The binder covers a largely helical surface on the tetracyclin repressor-like C-terminal domain-containing protein from Weeksellaceae. Hydrophobic side chains lie among polar ones there, and the adjoining loops offer backbone groups for hydrogen bonding. All structures and binding effects described here come from computation rather than measurement.

The target sequence is: MKKIKTDFETHLWADSRKRSGLQLMETFFQFNDLDASKRTLHSIMNHAVKSNSWIKEDPSVLFHFRQSMQSFVRAGYLITLKEKKWGVNTQLEHVSPLVLGLLSEKEYQNPLLVFKKAFKEYSIKEFDYFMSGMVYFSLGIYDHLPERNIMNPYIYLIKMLDAAHLILERRGKK

The starting minibinder, of 66 residues, is: SNKDMKIIFQLLLQVLEIIKKLVKIIRRNPDPNNPIRQKAEKALEKAVKIKDILVEILMSFDDDDN

The two are predicted to dock like this:
């Protein structure tokens, strides 16, 4: 019994009743390395804010990445619903990974704060809109980009990637 | 302004590259008593503080719409 592959990221969401948000994030990182995902999102944003600049990637790759990020955002929302203390506390014996992301110290200590703040400010649909807008602007499809409207969602997307990875690392160490 | 926001965003990108390079230096010098490692660790601490400030500034541009 195999899933249809025509809509992989939508199938992840449709299957969410069987998986926790953390299991979905584990699946996301199996296909989308943290550093590669941040570089792609960073490149998209860098080109989206510049006039006469466009990303050189194959558009199909960028649209596929958009779908993966949409699934990731949905997994992040599930975390806010069900995980009360995940990733909180303790750095018993921490050689905390040297900070390579955008997390503040408070967010590093309690990475669930990132998801709670993000979804207090933006809905899942708003993140979908921002991701699509960033991709279209980075491809040069639109000439006018209200940079203010996409900077905060971009920062939250990067922070959520960092926070999800940190939660999974801490869960693996117990 | 949009010009200031773009400048701050580019500075954030540069600081993130500096952080990545400092982490590589620290990892290549595992001896905690190595002076190069110690100086790189101090520089990293400062770069992380600068990164936090730049993020705060970037997120404050939307507050001007109050």
């Amino acid at each position: 019994m195999k899933k249809i592959k025509t809509d992989f990221e939508t199938h992840l969401w449709a299957d969410s009743r069987k998986r926790s948000g953390l299991q979905l994030m584990e699946t996301f990182f199996q296909f989308n390395d943290l550093d590669a995902s941040k570089r792609t999102l960073h490149s998209i944003m860098n080109h989206a804010v510049k006039s006469n600049s466009w990303i050189k990637e194959d558009p199909s790759v960028l649209f596929h990445f958009r779908q993966s990020m949409q699934s990731f955002v949905r997994a992040g929302y599930l975390i806010t619903l069900k995980e009360k203390k995940w990733g909180v506390n303790t750095q018993l014996e921490h050689v905390s990974p040297l900070v390579l992301g955008l997390l503040s110290e408070k967010e590093y200590q309690n990475p669930l704060l990132v998801f709670k703040k993000a979804f207090k400010e933006y809905s899942i649909k708003e993140f979908d809109y921002f991701m699509s807008g960033m991709v279209y602007f980075s491809l040069g499809i639109y000439d006018h980009l209200p940079e203010r409207n996409i900077m905060n969602p971009y920062i939250y997307l990067i922070k959520m990637l960092d926070a999800a990875h940190l939660i999974l690392e801490r869960r693996g160490k117990k | 302004s949009n010009k200031d926001m773009k400048i701050i965003f580019q500075l954030l990108l540069q600081v993130l590259e500096i952080i990545k390079k400092l982490v590589k230096i620290i990892r290549r010098n595992p001896d905690p008593n190595n002076p190069i490692r110690q100086k790189a660790e101090k520089a990293l601490e400062k770069a992380v503080k600068i990164k936090d400030i730049l993020v705060e500034i970037l997120m404050s541009f939307d507050d001007d719409d109050n």

On the binder's first helix, F9 lies against target M45, N46, V49, M151 and Y154, while L12 and L16 meet target L102. On its second helix, K51 reaches the loop around target L102, and L58, M59 and D62 cover the stretch from target M151 to Y156. Each design below is made from the incumbent, the best design so far, and compared with it. Mutations always refer to the binder.

The first design combines K6V with K51W and ranks far worse than the start. Binder K6 originally forms a salt bridge with target E147 and a hydrogen bond to the backbone of V49, while binder K51 bonds to the target backbone at G101 and L103. Neither replacement has lysine's flexible, charged tip, but no reliable pose emerges and the two effects cannot be separated.

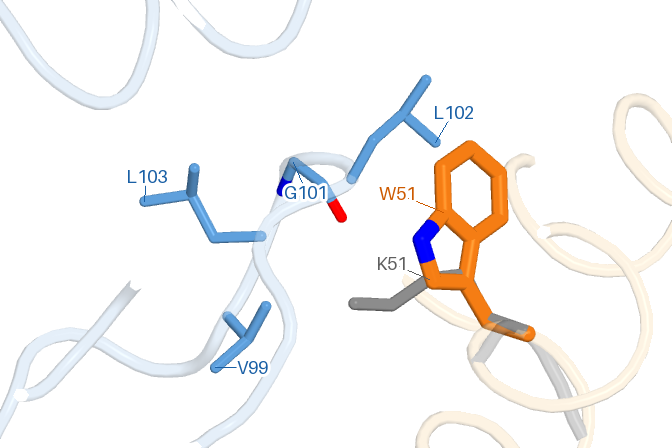
K51W is laid onto the earlier design's pose near target V99, G101, L102 and L103, with the old side chain gray, the new one orange and target residues blue. In every panel, a dashed line is a polar contact in that particular model; a bond that most other predictions lack is treated as absent in the text.

With M59L, on the second helix, predicted binding is weaker. The methionine rests against target N152, I155 and Y156, whereas the leucine variant cannot be placed with confidence. Both residues are hydrophobic, so methionine's longer, unbranched shape may be what suits this surface.

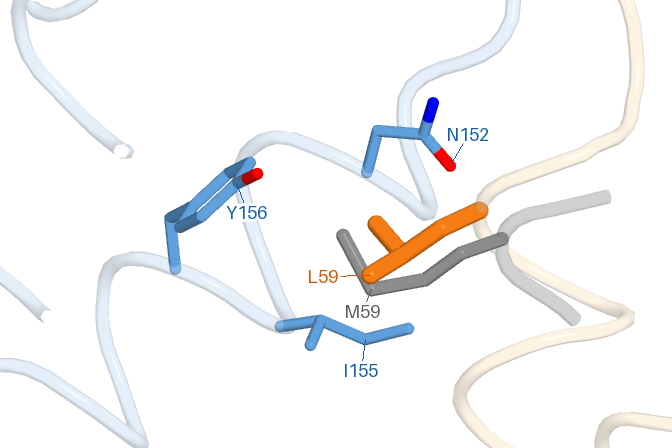
M59L is shown beside target N152, I155 and Y156.

K51L on its own ranks far worse. Leucine could in principle preserve the lysine's contact with target L102, but its side chain cannot donate hydrogen bonds to the loop backbone. The pose is uncertain, though losing those bonds is a plausible cause that also fits the design containing K51W.

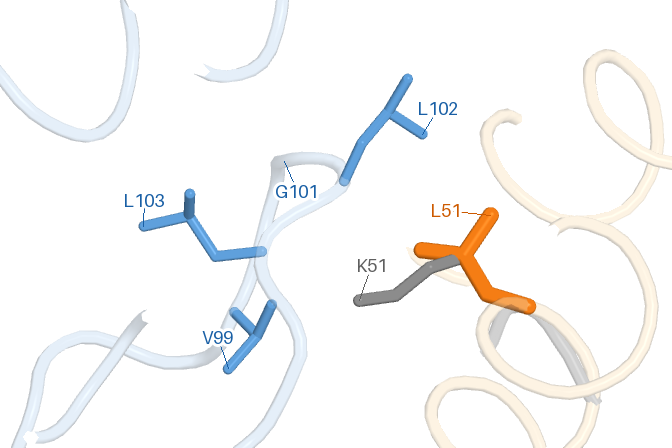
K51L is overlaid on the earlier pose, with target V99, G101, L102 and L103.

Pairing Q10W with M59Y makes predicted binding much weaker. The mutations remove a first-helix glutamine that hydrogen bonds to target N46 and the methionine beside target I155. Either aromatic ring may be too bulky, but without a dependable pose neither can be singled out.

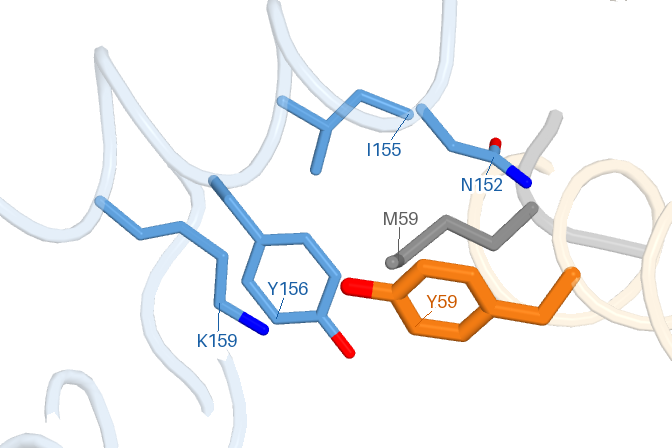
M59Y appears with target N152, I155, Y156 and K159.

V55D, on the second helix, ranks far below the incumbent. The valine only grazes target L102, I155 and K159, and the variant has no settled binding mode. Aspartate might pair with the target lysine, but the cost of stripping water from a charge near leucine and isoleucine probably outweighs any such gain.

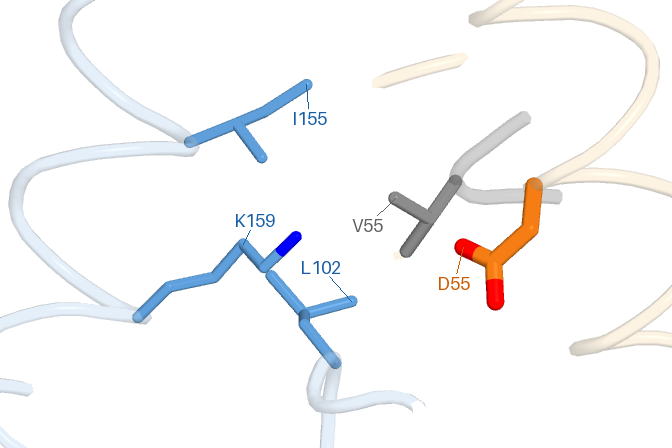
V55D is shown among target L102, I155 and K159.

F9L weakens predicted binding. Phenylalanine sits snugly against target M45, N46, V49, M151 and Y154, and the smaller leucine only skims them. Binder M5 also loses its packing against target E147 and R148, as does binder K6 against E147. The broad ring seems to help seat this end of the first helix.

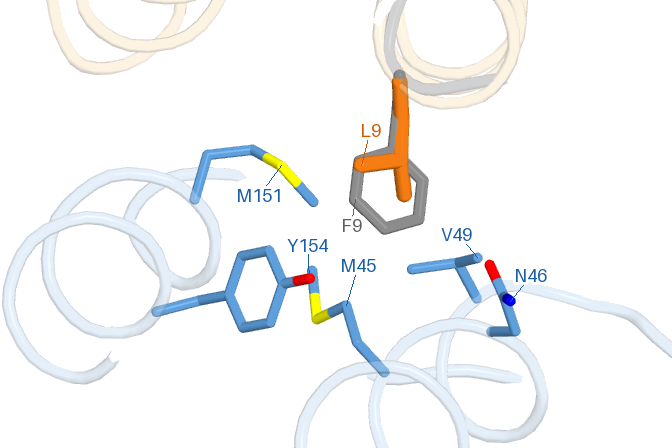
F9L is drawn with target M45, N46, V49, M151 and Y154.

The design carrying M59R ranks far worse. Its pose is unresolved, but arginine brings a charged, strongly hydrated group to the place where methionine meets target N152, I155 and Y156. A long, flexible chain is apparently insufficient without a nonpolar end.

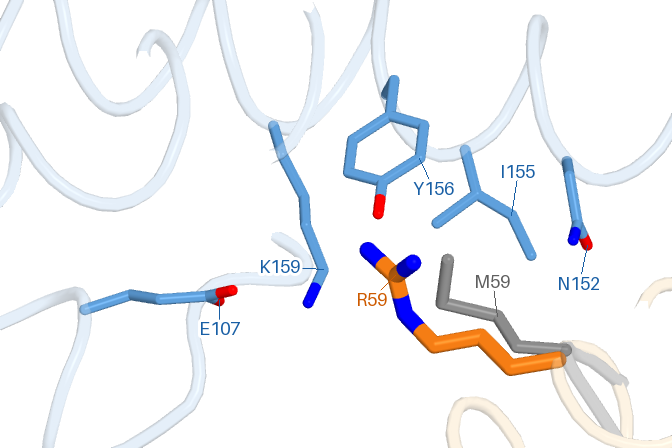
M59R is superimposed on the earlier pose near target E107, N152, I155, Y156 and K159.

K6E reverses a charge on the first helix, and predicted binding is stronger. The salt bridge to target E147 and the bond to the V49 backbone give way to contact with target K50. Elsewhere, binder D62 gains contact with target N149, and binder M5 parts from target E147 and R148. An acidic residue may suit the neighbourhood of target K50, although no new salt bridge is modelled. This design becomes the incumbent.

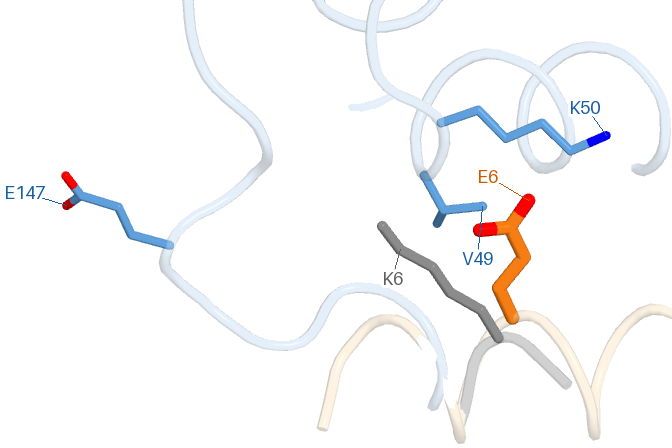
K6E is shown with target V49, K50 and E147.

D62T, toward the end of the second helix, leaves the ranking about the same. The aspartate touches target N149 and N152 but lies near the like charge of E121. Threonine removes that repulsion and most of the contact. Meanwhile binder V23 meets target L98, binder D63 meets target R148, and the backbone of binder F61 bonds to target N149. These changes may cancel, and the mutation is not kept.

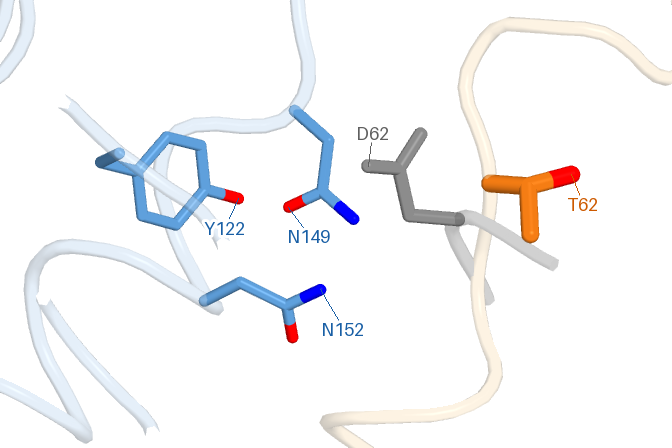
D62T appears beside target Y122, N149 and N152.

Together, E6N and L58A rank worse. The asparagine lies against target V49 in place of K50, and the alanine retains target M151 but no longer reaches I155. The lost negative charge, the smaller hydrophobic surface or both could be responsible.

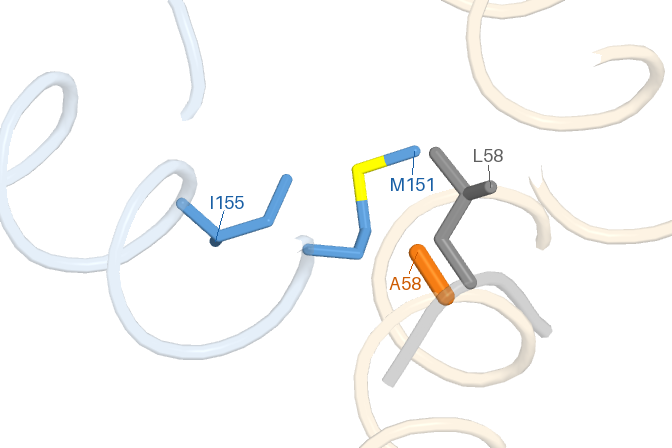
L58A is drawn with target M151 and I155.

With D52F, on the second helix, predicted binding is essentially unchanged. Aspartate only brushes target L103 and S104, whereas phenylalanine lies against both and against L98. Binder L44 gains contact with target V99, and binder K51 trades its bond to the target backbone at L103 for bonds at L98 and V99. The contacts do not explain why this fuller interface brings no benefit, and the K6E design remains the incumbent.

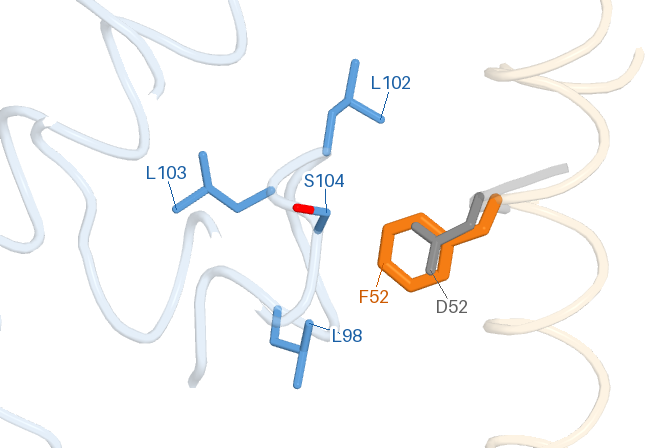
D52F is shown near target L98, L102, L103 and S104.

L16F, on the first helix, ranks far worse. Leucine contacts target L102, while the phenylalanine meets G101 instead. The larger, rigid ring probably fits poorly against the target leucine, and glycine has no side chain to offer in exchange.

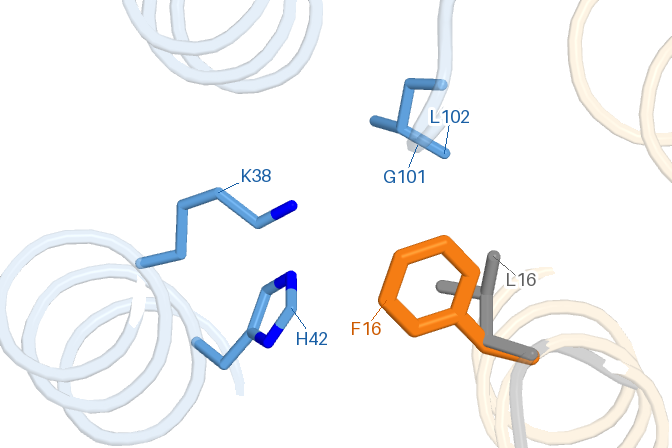
L16F appears with target K38, H42, G101 and L102.

Predicted binding is weaker with M5W. Tryptophan keeps the methionine's contact with target M151 and extends to M45 and V49, but binder L13 loses touch with target H42. The indole may intrude on the surface used by binder F9 and disturb how the helix lies.

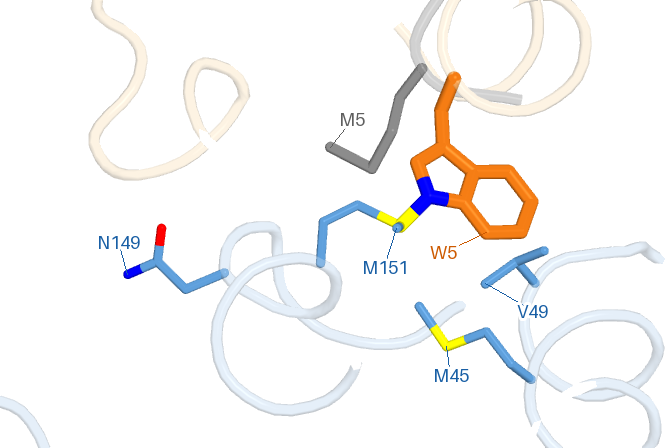
M5W is drawn beside target M45, V49, N149 and M151.

The combination of D52N and M59E ranks far worse. One mutation neutralizes a residue at the edge of target L103 and S104, and the other puts a charge where methionine covers target I155. No trustworthy pose results. Earlier designs cast suspicion on M59E, but this pair does not isolate it.

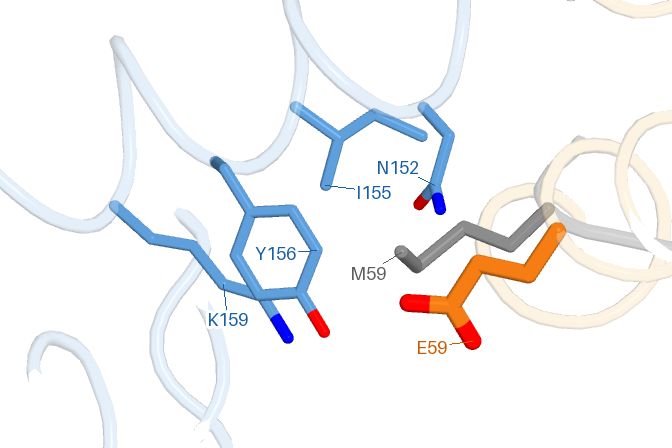
M59E is shown with target N152, I155, Y156 and K159.

L13T strengthens predicted binding. Where leucine simply rests against target H42, threonine forms a hydrogen bond with it, and binder F9 now reaches the histidine too. A small hydroxyl-bearing side chain plausibly suits the polar imidazole while leaving room for the nearby phenylalanine. L13T joins K6E in the incumbent.

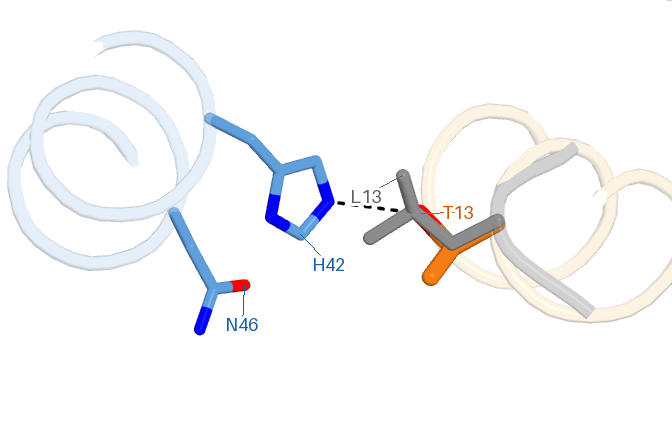
L13T appears next to target H42 and N46.

F9L, made in this new background, ranks far worse. The ring's packing against target H42, M45, N46, M151 and Y154 is reduced to glancing contact with V49, M151 and Y154. Binder L58 also loses target I155, and new contacts from binder N2 to target L145 and the V49 backbone evidently do not compensate. Leucine again seems too small for the site.

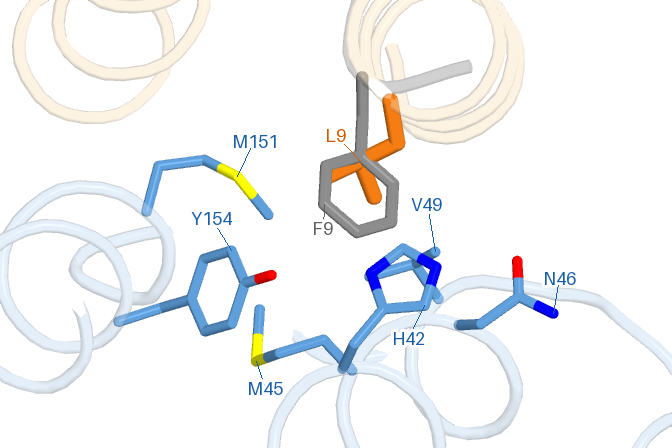
F9L is shown among target H42, M45, N46, V49, M151 and Y154.

Adding D62T to the present incumbent makes little difference to predicted binding. Threonine keeps contact with target N149, adds packing and a hydrogen bond at N152, and removes the charge near E121. These apparent gains do not register in the ranking, which suggests a tolerant position. The aspartate stays.

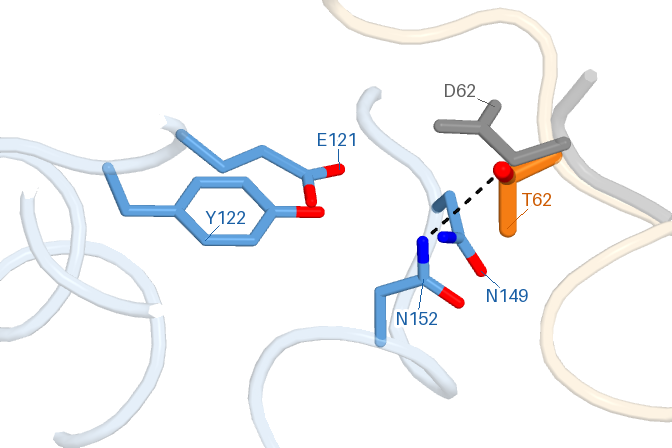
D62T is drawn with target E121, Y122, N149 and N152.

With F9R and L12H together, predicted binding is far weaker. Arginine replaces the ring lying against target M45, M151 and Y154, and histidine replaces the leucine on target L102. The complex cannot be modelled with confidence. Polar groups probably suit these hydrophobic patches poorly, though each mutation's share is unknown.

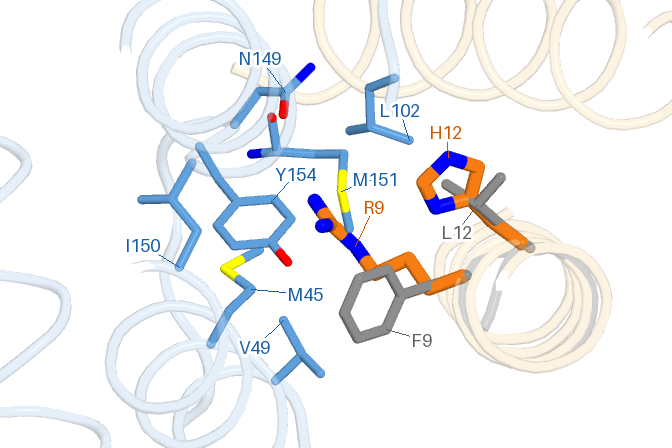
F9R and L12H are laid onto the earlier pose near target M45, V49, L102, M151 and Y154.

The design combining L12F and D52F ranks better. Binder F12 keeps the leucine's contact with target L102, and binder F52 lies against target L102 and L103, where aspartate only skirted L103 and S104. The pose shifts, bringing binder F9 onto target V49 and binder Q10 onto target K50, while binder D62 bonds to the backbone of target M151. In exchange, binder L16, K51 and L58 lose their respective contacts with target L102, the L103 backbone and I155. The two rings may cover target L102 more fully. D52F alone was neutral in an earlier background and L12F is untested alone, so the gain could come from L12F or from the pairing. Both mutations are kept.

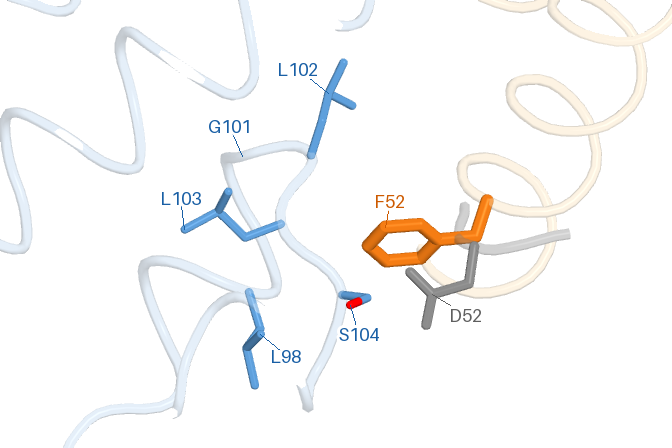
D52F is shown with target L98, G101, L102, L103 and S104.

This design, carrying K6E, L12F, L13T and D52F, is the best overall. It ranks far better than the start, and its interface is predicted with confidence.

Its sequence is: SNKDMEIIFQLFTQVLEIIKKLVKIIRRNPDPNNPIRQKAEKALEKAVKIKFILVEILMSFDDDDN

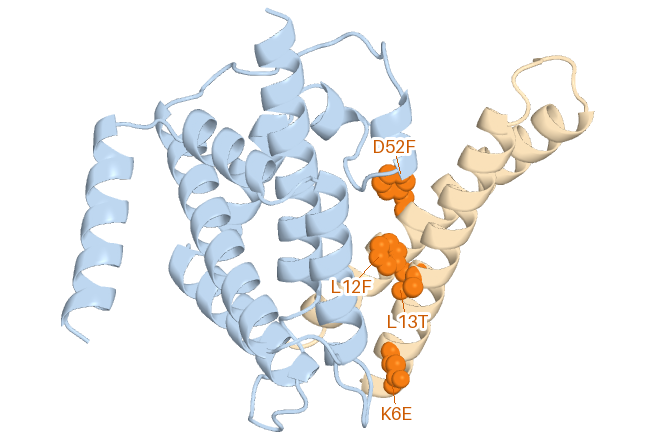
The whole final complex shows the target in pale blue and the binder in pale orange, with the side chains from K6E, L12F, L13T and D52F as orange spheres.

The predictions favor a binder that covers two hydrophobic areas of this target and supplies polar partners at their edges. The area around target M45, V49, M151 and Y154 is best served by phenylalanine at binder position 9, with methionine preferred over tryptophan at position 5. Beside it, the favored residues are threonine at binder position 13, to hydrogen bond with target H42, and glutamate at position 6, next to target K50. The area around target L102 takes phenylalanines at binder positions 12 and 52 as a pair, along with a lysine at position 51 that donates hydrogen bonds to the target backbone.

Further along the binder's second helix, the predictions favor methionine at position 59, against target N152 and I155, over every replacement tried, while position 62 accepts aspartate or threonine. They argue against shrinking binder position 9, placing an aromatic ring at 16, making 51 hydrophobic, or introducing charge at 55 or 59. Added contact alone does not reliably strengthen predicted binding, which appears to depend more on matching each side chain's shape and polarity to the surface beneath it.